# Side chains at the interface of a minibinder and a head-tail connector protein

A phenylalanine on one of the target's helices gave this site its aromatic landmark, with an aspartate, a glutamine and a lysine close by. The target was a head-tail connector protein from Sphingobacterium, and the binder was a 92-residue minibinder. All structures and binding effects described here came from computation, and none was measured in an experiment.

Target sequence: MVTLDQVKEALSIDYPDQDNYLDVLLKGSVSRAEKITGRNYTNPLADNYEAMPFDVQKAVVQLTATDYAVRDDIGAEGANSTADNAAIYTLRAHCKTPMF

Starting binder: SKKKKEIKKLDKELDKLEKKMDKEFEEIEKSSDSNDAKLARYKKFDRQFLDDMNSIFRKMVKAGGPPSSDKAQKLLRKHVKKSLKLVKKLRQ

Co-folded model of the target and the binder:
Amino acid sequence: MVTLDQVKEALSIDYPDQDNYLDVLLKGSVSRAEKITGRNYTNPLADNYEAMPFDVQKAVVQLTATDYAVRDDIGAEGANSTADNAAIYTLRAHCKTPMF
Amino acid sequence: SKKKKEIKKLDKELDKLEKKMDKEFEEIEKSSDSNDAKLARYKKFDRQFLDDMNSIFRKMVKAGGPPSSDKAQKLLRKHVKKSLKLVKKLRQ
């Protein structure tokens, strides 16, 4: 599972001023990963529970880091990033395709 | 017990993987290759590293160990930090 400390370490943030904001972004990234993969990573009692694999953990950190970088309001509008696309590709590789 | 021996073996595999990672990042940074070549080398290593981490993870779970040990989490933190720093540098 990805922790706030892991996100802060990846972004080289060693101060607590943004902790609540980063935690919101992290939880959003986990939720997005769960929707894409069809897995639950947070509730061990869920039928679709899976302990988060390490490449999924890295993808979640990448999504969180991208969301944090897009916060820059000096006109640096976040376009689709190569890092964000790589994270989504990783998450889709974990998706179980429904039978049709 | 057999499960305790497997968990200890997997923990030693994490130590080996960390040394391999440290060496690979150092060699990429020292290389005189173009930034595009360094990025390609990084991407190949990154895929292999994460596959190896996931293999250890699956074996750890099968052996009844914790889904993620403290050592495995520290190694992933180090890898992600090095990865983001390297990619940012190579794309400047």

In the starting model, binder helix 2 met target F54 through M53, N54 and F57, and target K58 through Y42, D46 and L50. Binder helix 3 touched both of those residues and also reached target Q6, E9, A10, Q57 and V61. Each mutant was made from the best design so far, called the parent, and compared with it.

## Mutant 1

V to L at position 80, together with S to G at position 83, weakened predicted binding. Binder V80 had rested against target K58 and V61, and binder S83 had hydrogen-bonded to that lysine. The mutant could not be placed reliably. Leucine adds bulk, while glycine removes a hydroxyl and loosens helices, so either could have been responsible. Neither was kept.

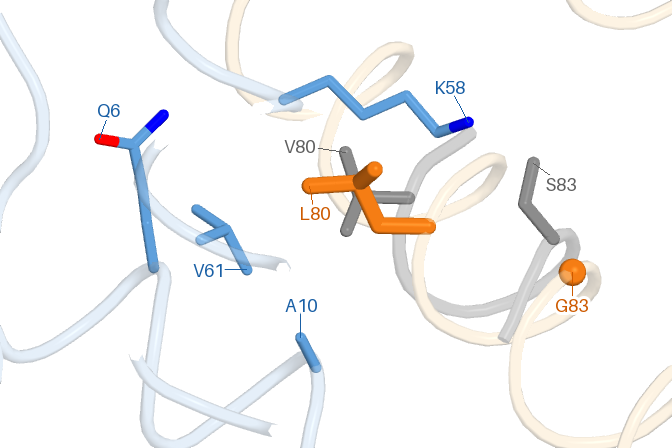
V to L at position 80 and S to G at position 83, with old side chains gray, new ones orange and target Q6, A10, K58 and V61 blue. Throughout, dashed lines are the polar contacts of just the one model drawn; the text goes by what most predictions agree on, which may be fewer bonds.

## Mutant 2

With S to N at position 68 and R to Y at position 77, predicted binding was stronger. In the binder's loop, S68 had only grazed target F54, whereas N68 hydrogen-bonded to target Q57. On helix 3, the tyrosine kept arginine's contact with target Q6 and exchanged E9 for V61.

Binder Q73 also gained a hydrogen bond to target Q6 and binder K81 met target A10, although binder H79 lost its bond to target K58. Either mutation could have supplied the benefit, and both passed into the new parent.

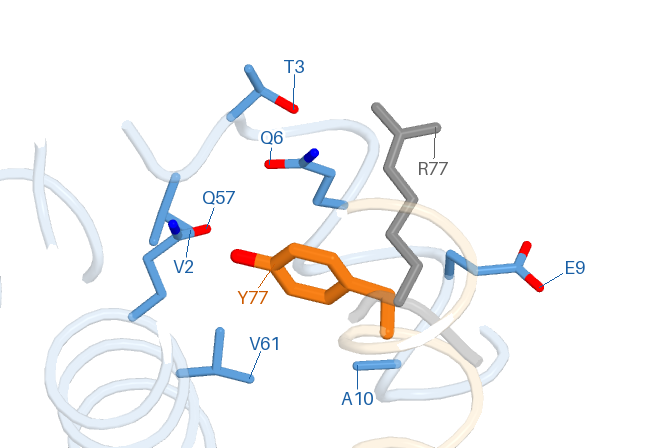
R to Y at position 77, with target residues including Q6, E9, Q57 and V61.

## Mutant 3

Y to V at position 77 was predicted to be harmless, with no clear gain. Valine touched target Q6, E9 and A10, where tyrosine had touched Q6 and V61. Binder Q73 lost its hydrogen bonds to target Q6 and Q57, and binder L84 left target A10. Gains and losses may have balanced, and the parent retained tyrosine.

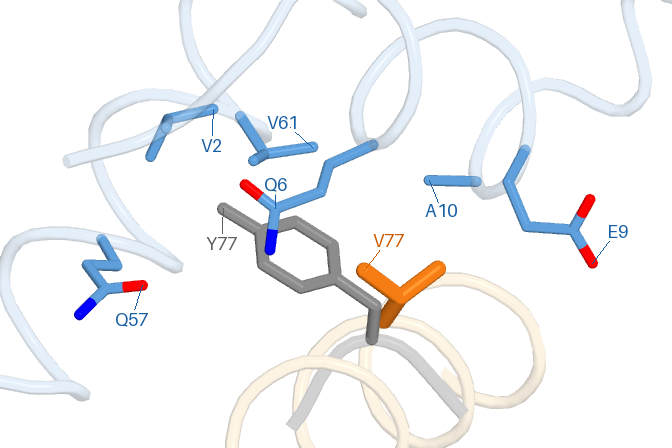
Y to V at position 77, near target Q6, E9, A10 and V61.

## Mutant 4

V to D at position 80 made predicted binding far weaker. Valine's packing against target K58 and V61 gave way to an uncertain binding arrangement. A nearby lysine might seem to invite an acid, but much of its side chain is hydrocarbon, and burying a charge there was probably costly. Valine stayed.

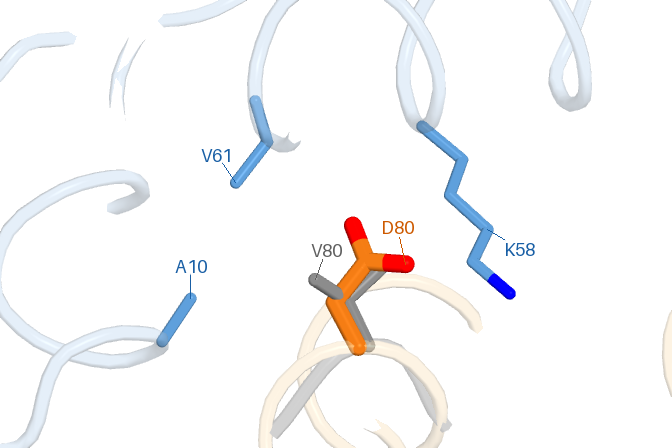
V to D at position 80, overlaid on the parent's pose beside target A10, K58 and V61.

## Mutant 5

N to H at position 54 was predicted to be very harmful. Binder N54 had hydrogen-bonded to the backbone of target F54 and D55, and to the D55 side chain. Histidine yielded no dependable complex and was dropped. Backbone partners have little freedom to adjust, so the ring probably could not match the small amide's geometry.

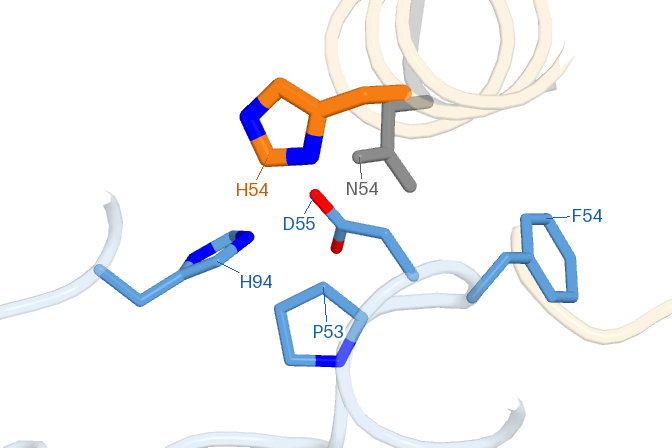
N to H at binder position 54, with target P53, F54, D55 and H94.

## Mutant 6

R to N at position 91 left predicted binding about the same. Near the end of binder helix 3, arginine had hydrogen-bonded to the backbone of target A79, while asparagine found no lasting partner. This peripheral bond apparently added little, perhaps because water could replace it. The parent was unchanged.

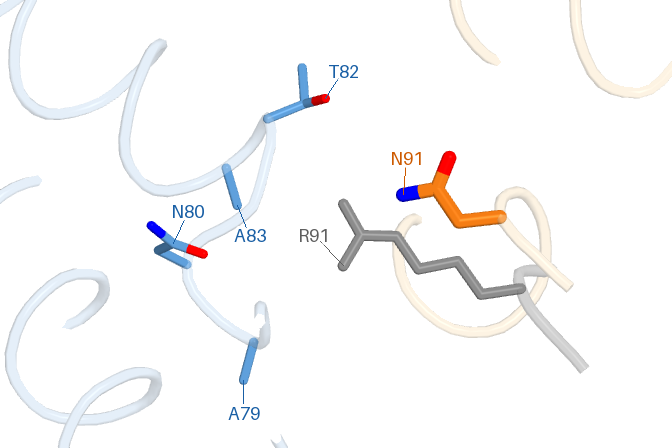
R to N at position 91, with target A79, N80, T82 and A83.

## Mutant 7

Combining K to N at position 43 with V to L at position 80 gave much weaker predicted binding. Binder K43 had merely brushed target T82, whereas binder V80 had sat against target K58 and V61. As with the earlier leucine mutant, no trustworthy pose emerged. That suggested crowding at position 80, although leucine was not tested alone. The pair was discarded.

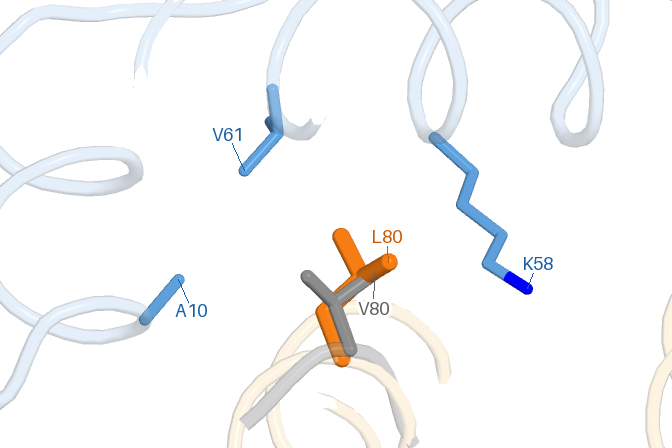
V to L at position 80, beside target A10, K58 and V61.

## Mutant 8

After L to D at position 50, predicted binding was far weaker. Leucine on binder helix 2 had lain against target D55 and K58, and the mutant had no well-defined placement. Aspartate probably sacrificed nonpolar packing while bringing a like charge toward target D55. Leucine was retained.

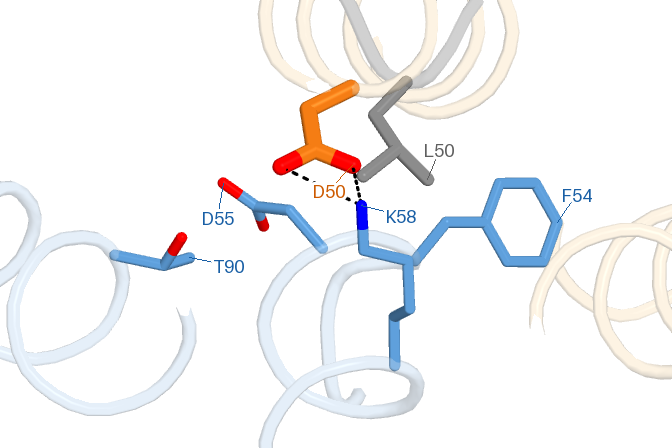
L to D at position 50, with target F54, D55, K58 and T90.

## Mutant 9

Q to I at position 73 and V to M at position 80 were together predicted to be very harmful. Binder Q73 had hydrogen-bonded to target Q6 and Q57, which an isoleucine side chain cannot do. Methionine may also have been too long for valine's place against target K58 and V61. The mutant's pose was uncertain, the effects could not be separated, and neither mutation was kept.

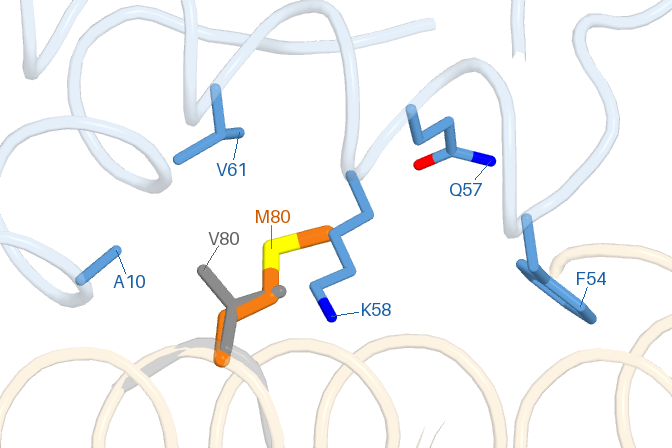
V to M at position 80, among target A10, F54, Q57, K58 and V61.

## Mutant 10

N to E at position 54 led to weaker predicted binding. In place of asparagine's hydrogen bonds to target F54 and D55, glutamate put a negative charge near that aspartate. Binder F57 lost target A51 and binder N68 lost its bond to target Q57, though binder Y77 gained one to target Q6. Repulsion and lost bonds likely outweighed that gain, and asparagine stayed.

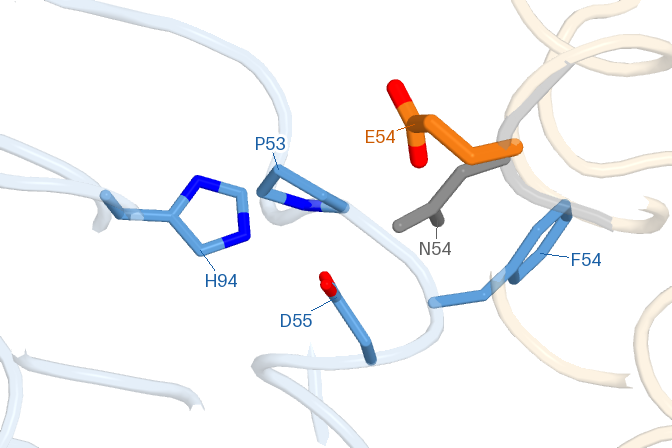
N to E at binder position 54, near target P53, F54 and D55.

## Mutant 11

F to I at position 57 weakened predicted binding greatly. The binder's ring had spread across target A51, M52, P53 and F54, while the isoleucine mutant could not be positioned with confidence. Isoleucine branches close to the backbone and may have fitted poorly here. It was not carried forward.

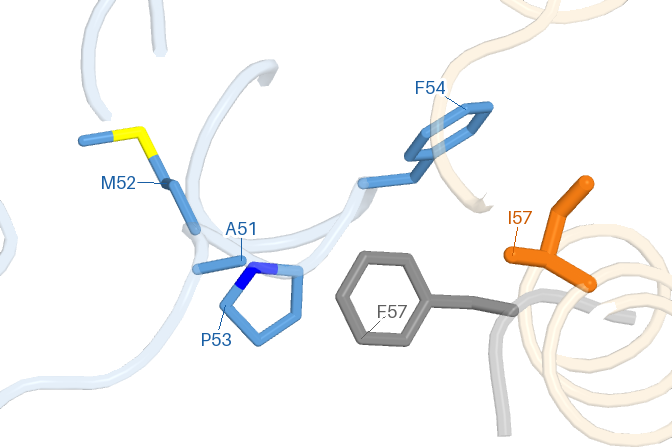
F to I at position 57, with target A51, M52, P53 and F54.

## Mutant 12

F to D at position 57 was predicted to be helpful. Of the ring's contacts with target A51 through F54, aspartate kept only F54, against which binder N54 and N68 now packed as well. Those residues may have settled closer once the ring was gone. Smaller size alone was not enough, given the isoleucine result, and the contacts did not fully explain the contrast. This mutant became the parent.

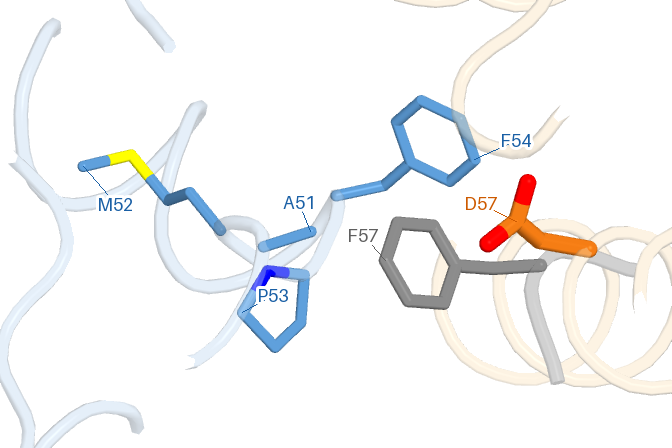
F to D at position 57, with target A51, M52, P53 and F54.

## Mutant 13

With L to Y at position 76, predicted binding was much weaker. Tyrosine preserved leucine's packing against target F54 and Q57, reached Q6 and hydrogen-bonded to the K58 backbone. Other contacts appeared too, including a bond from binder N68 to the backbone of target M52.

However, binder Y42, N68 and Q73 lost their hydrogen bonds to target K58, Q57 and Q6, respectively. The larger ring seemed to win its contacts by disturbing the surrounding interface. The parent kept leucine.

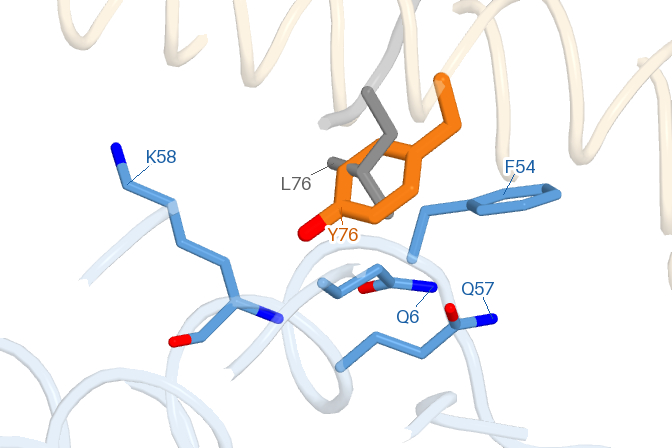
L to Y at position 76, among target Q6, F54, Q57 and K58.

## Mutant 14

Y to V at position 77, now in the parent carrying D57, strengthened predicted binding. Valine again exchanged target V61 for E9 and A10 while keeping Q6. Binder L50 gained packing against target F54 as binder N68 lost it. Binder L84 left target A10, and binder Q73 lost its bond to target Q6 but this time held the one to Q57.

That surviving bond may explain the difference from mutant 3. The parents differed only at position 57, so a mutation's value appeared to depend on a residue in another helix. Valine was carried forward.

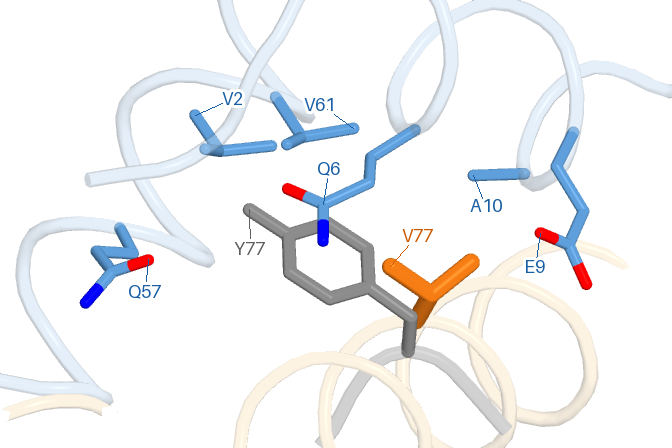
Y to V at position 77, with target Q6, E9, A10, Q57 and V61.

## Mutant 15

L to I at position 50 was predicted to be very harmful. Leucine had touched target F54 and D55, whereas isoleucine touched D55 and K58, and binder Y42 lost its hydrogen bond to that lysine. The two side chains are isomers, so shape probably mattered beyond size or hydrophobicity. Leucine remained.

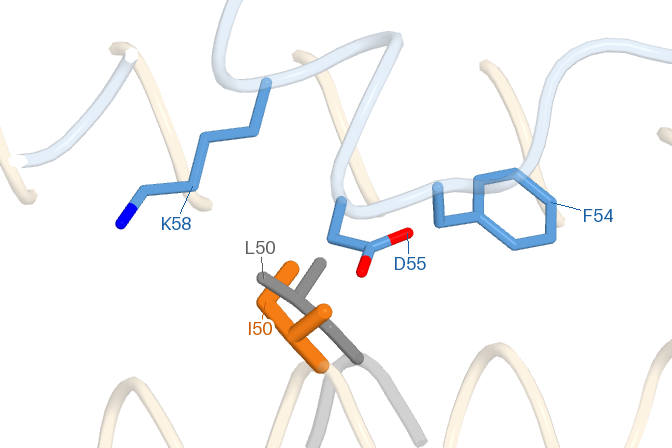
L to I at position 50, beside target F54, D55 and K58.

## Mutant 16

L to R at position 50 with Q to M at position 73 made predicted binding far weaker. No reliable complex was obtained. Arginine introduced a long, charged group where leucine had met target F54 and D55, and methionine lacked the amide that had bonded to target Q57. Either could have done the damage, and both were dropped.

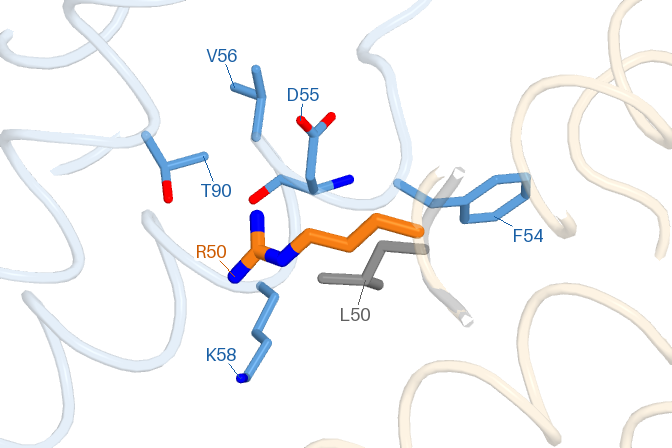
L to R at position 50, overlaid on the parent's pose near target F54, D55 and K58.

## Mutant 17

M to V at position 53 and N to F at position 54 were jointly predicted to be very harmful. Both original binder residues had packed against target F54, and the asparagine had also hydrogen-bonded to its backbone and to target D55. The mutant's placement was unresolved. Losing the amide was a plausible cause, consistent with the histidine and glutamate results, but valine's shorter reach could have contributed. The parent stood.

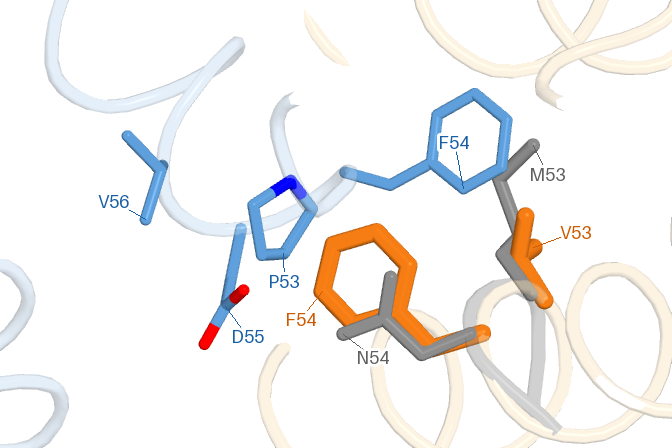
M to V at position 53 and N to F at position 54, overlaid on the parent's pose with target P53, F54, D55 and V56.

## Mutant 18

N to I at position 68 gave weaker predicted binding. This binder loop residue traded its hydrogen bond to target Q57 for packing against target F54. Binder Q73, H79 and L84 gained contacts with target Q6, K58 and A65, respectively, but these apparently did not repay the lost bond. Asparagine was kept.

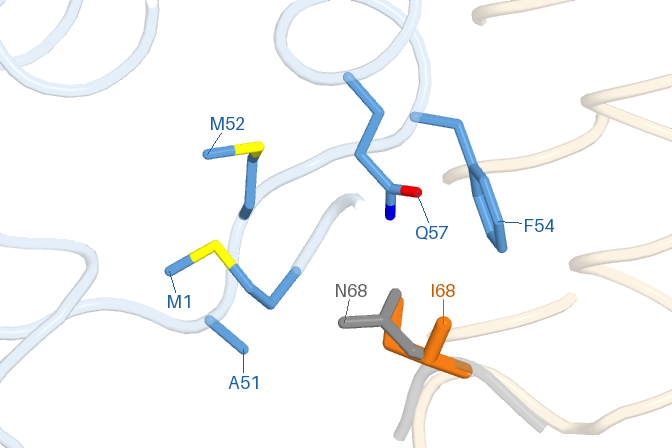
N to I at position 68, with target M1, A51, M52, F54 and Q57.

## Mutant 19

R to K at position 91 was predicted to be harmless but brought no advantage. Both side chains only skimmed target T82, and a new salt bridge between binder R47 and target D55 made no evident difference. Position 91 again looked tolerant, and the parent retained arginine.

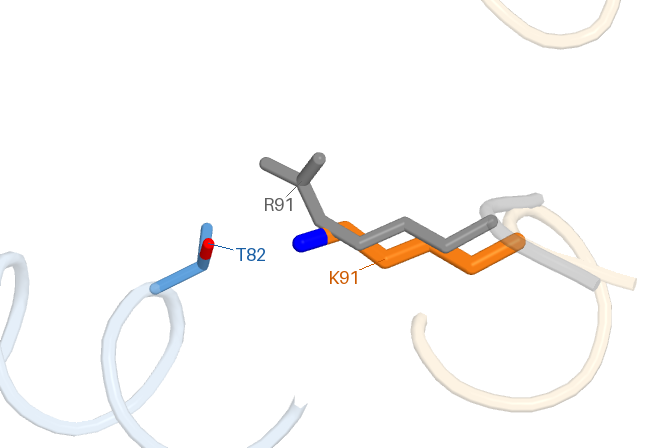
R to K at position 91, beside target T82.

## The final design and what the target wants

The best design was mutant 14, with far stronger predicted binding than the start and a confidently modelled interface. It carried F to D at position 57, S to N at position 68 and, by way of tyrosine, R to V at position 77.

Final binder: SKKKKEIKKLDKELDKLEKKMDKEFEEIEKSSDSNDAKLARYKKFDRQFLDDMNSIDRKMVKAGGPPNSDKAQKLLVKHVKKSLKLVKKLRQ

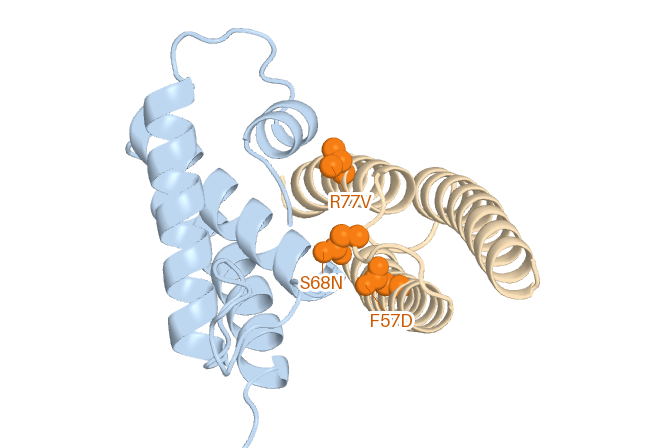
The whole final complex, with the target pale blue, the binder pale orange and side chains that differ from the start as orange spheres.

The predictions favored closely fitted nonpolar side chains around target F54, supplied by binder L50, M53, A72 and L76, and a compact valine at binder position 80 against target A10, K58 and V61. They also favored small amides at binder position 54, for the target's F54 backbone and D55, and at position 68, for target Q57. Binder Q73 bonded to target Q57 too, and binder Y42 and D46 held target K58, though none of these was tested alone. Aspartate was the preferred residue tried at binder position 57, and with it in place valine was preferred to tyrosine at 77. Position 91 tolerated both replacements.

On the binder, the predictions disfavored an acid at 50, 54 or 80, isoleucine at 50, 57 or 68, and a ring at 54 or 76. Larger residues at 80 also fared poorly, though only tested alongside other mutations. Overall, they favored side chains that fitted the available space while preserving the hydrogen bonds around target F54, D55, Q57 and K58.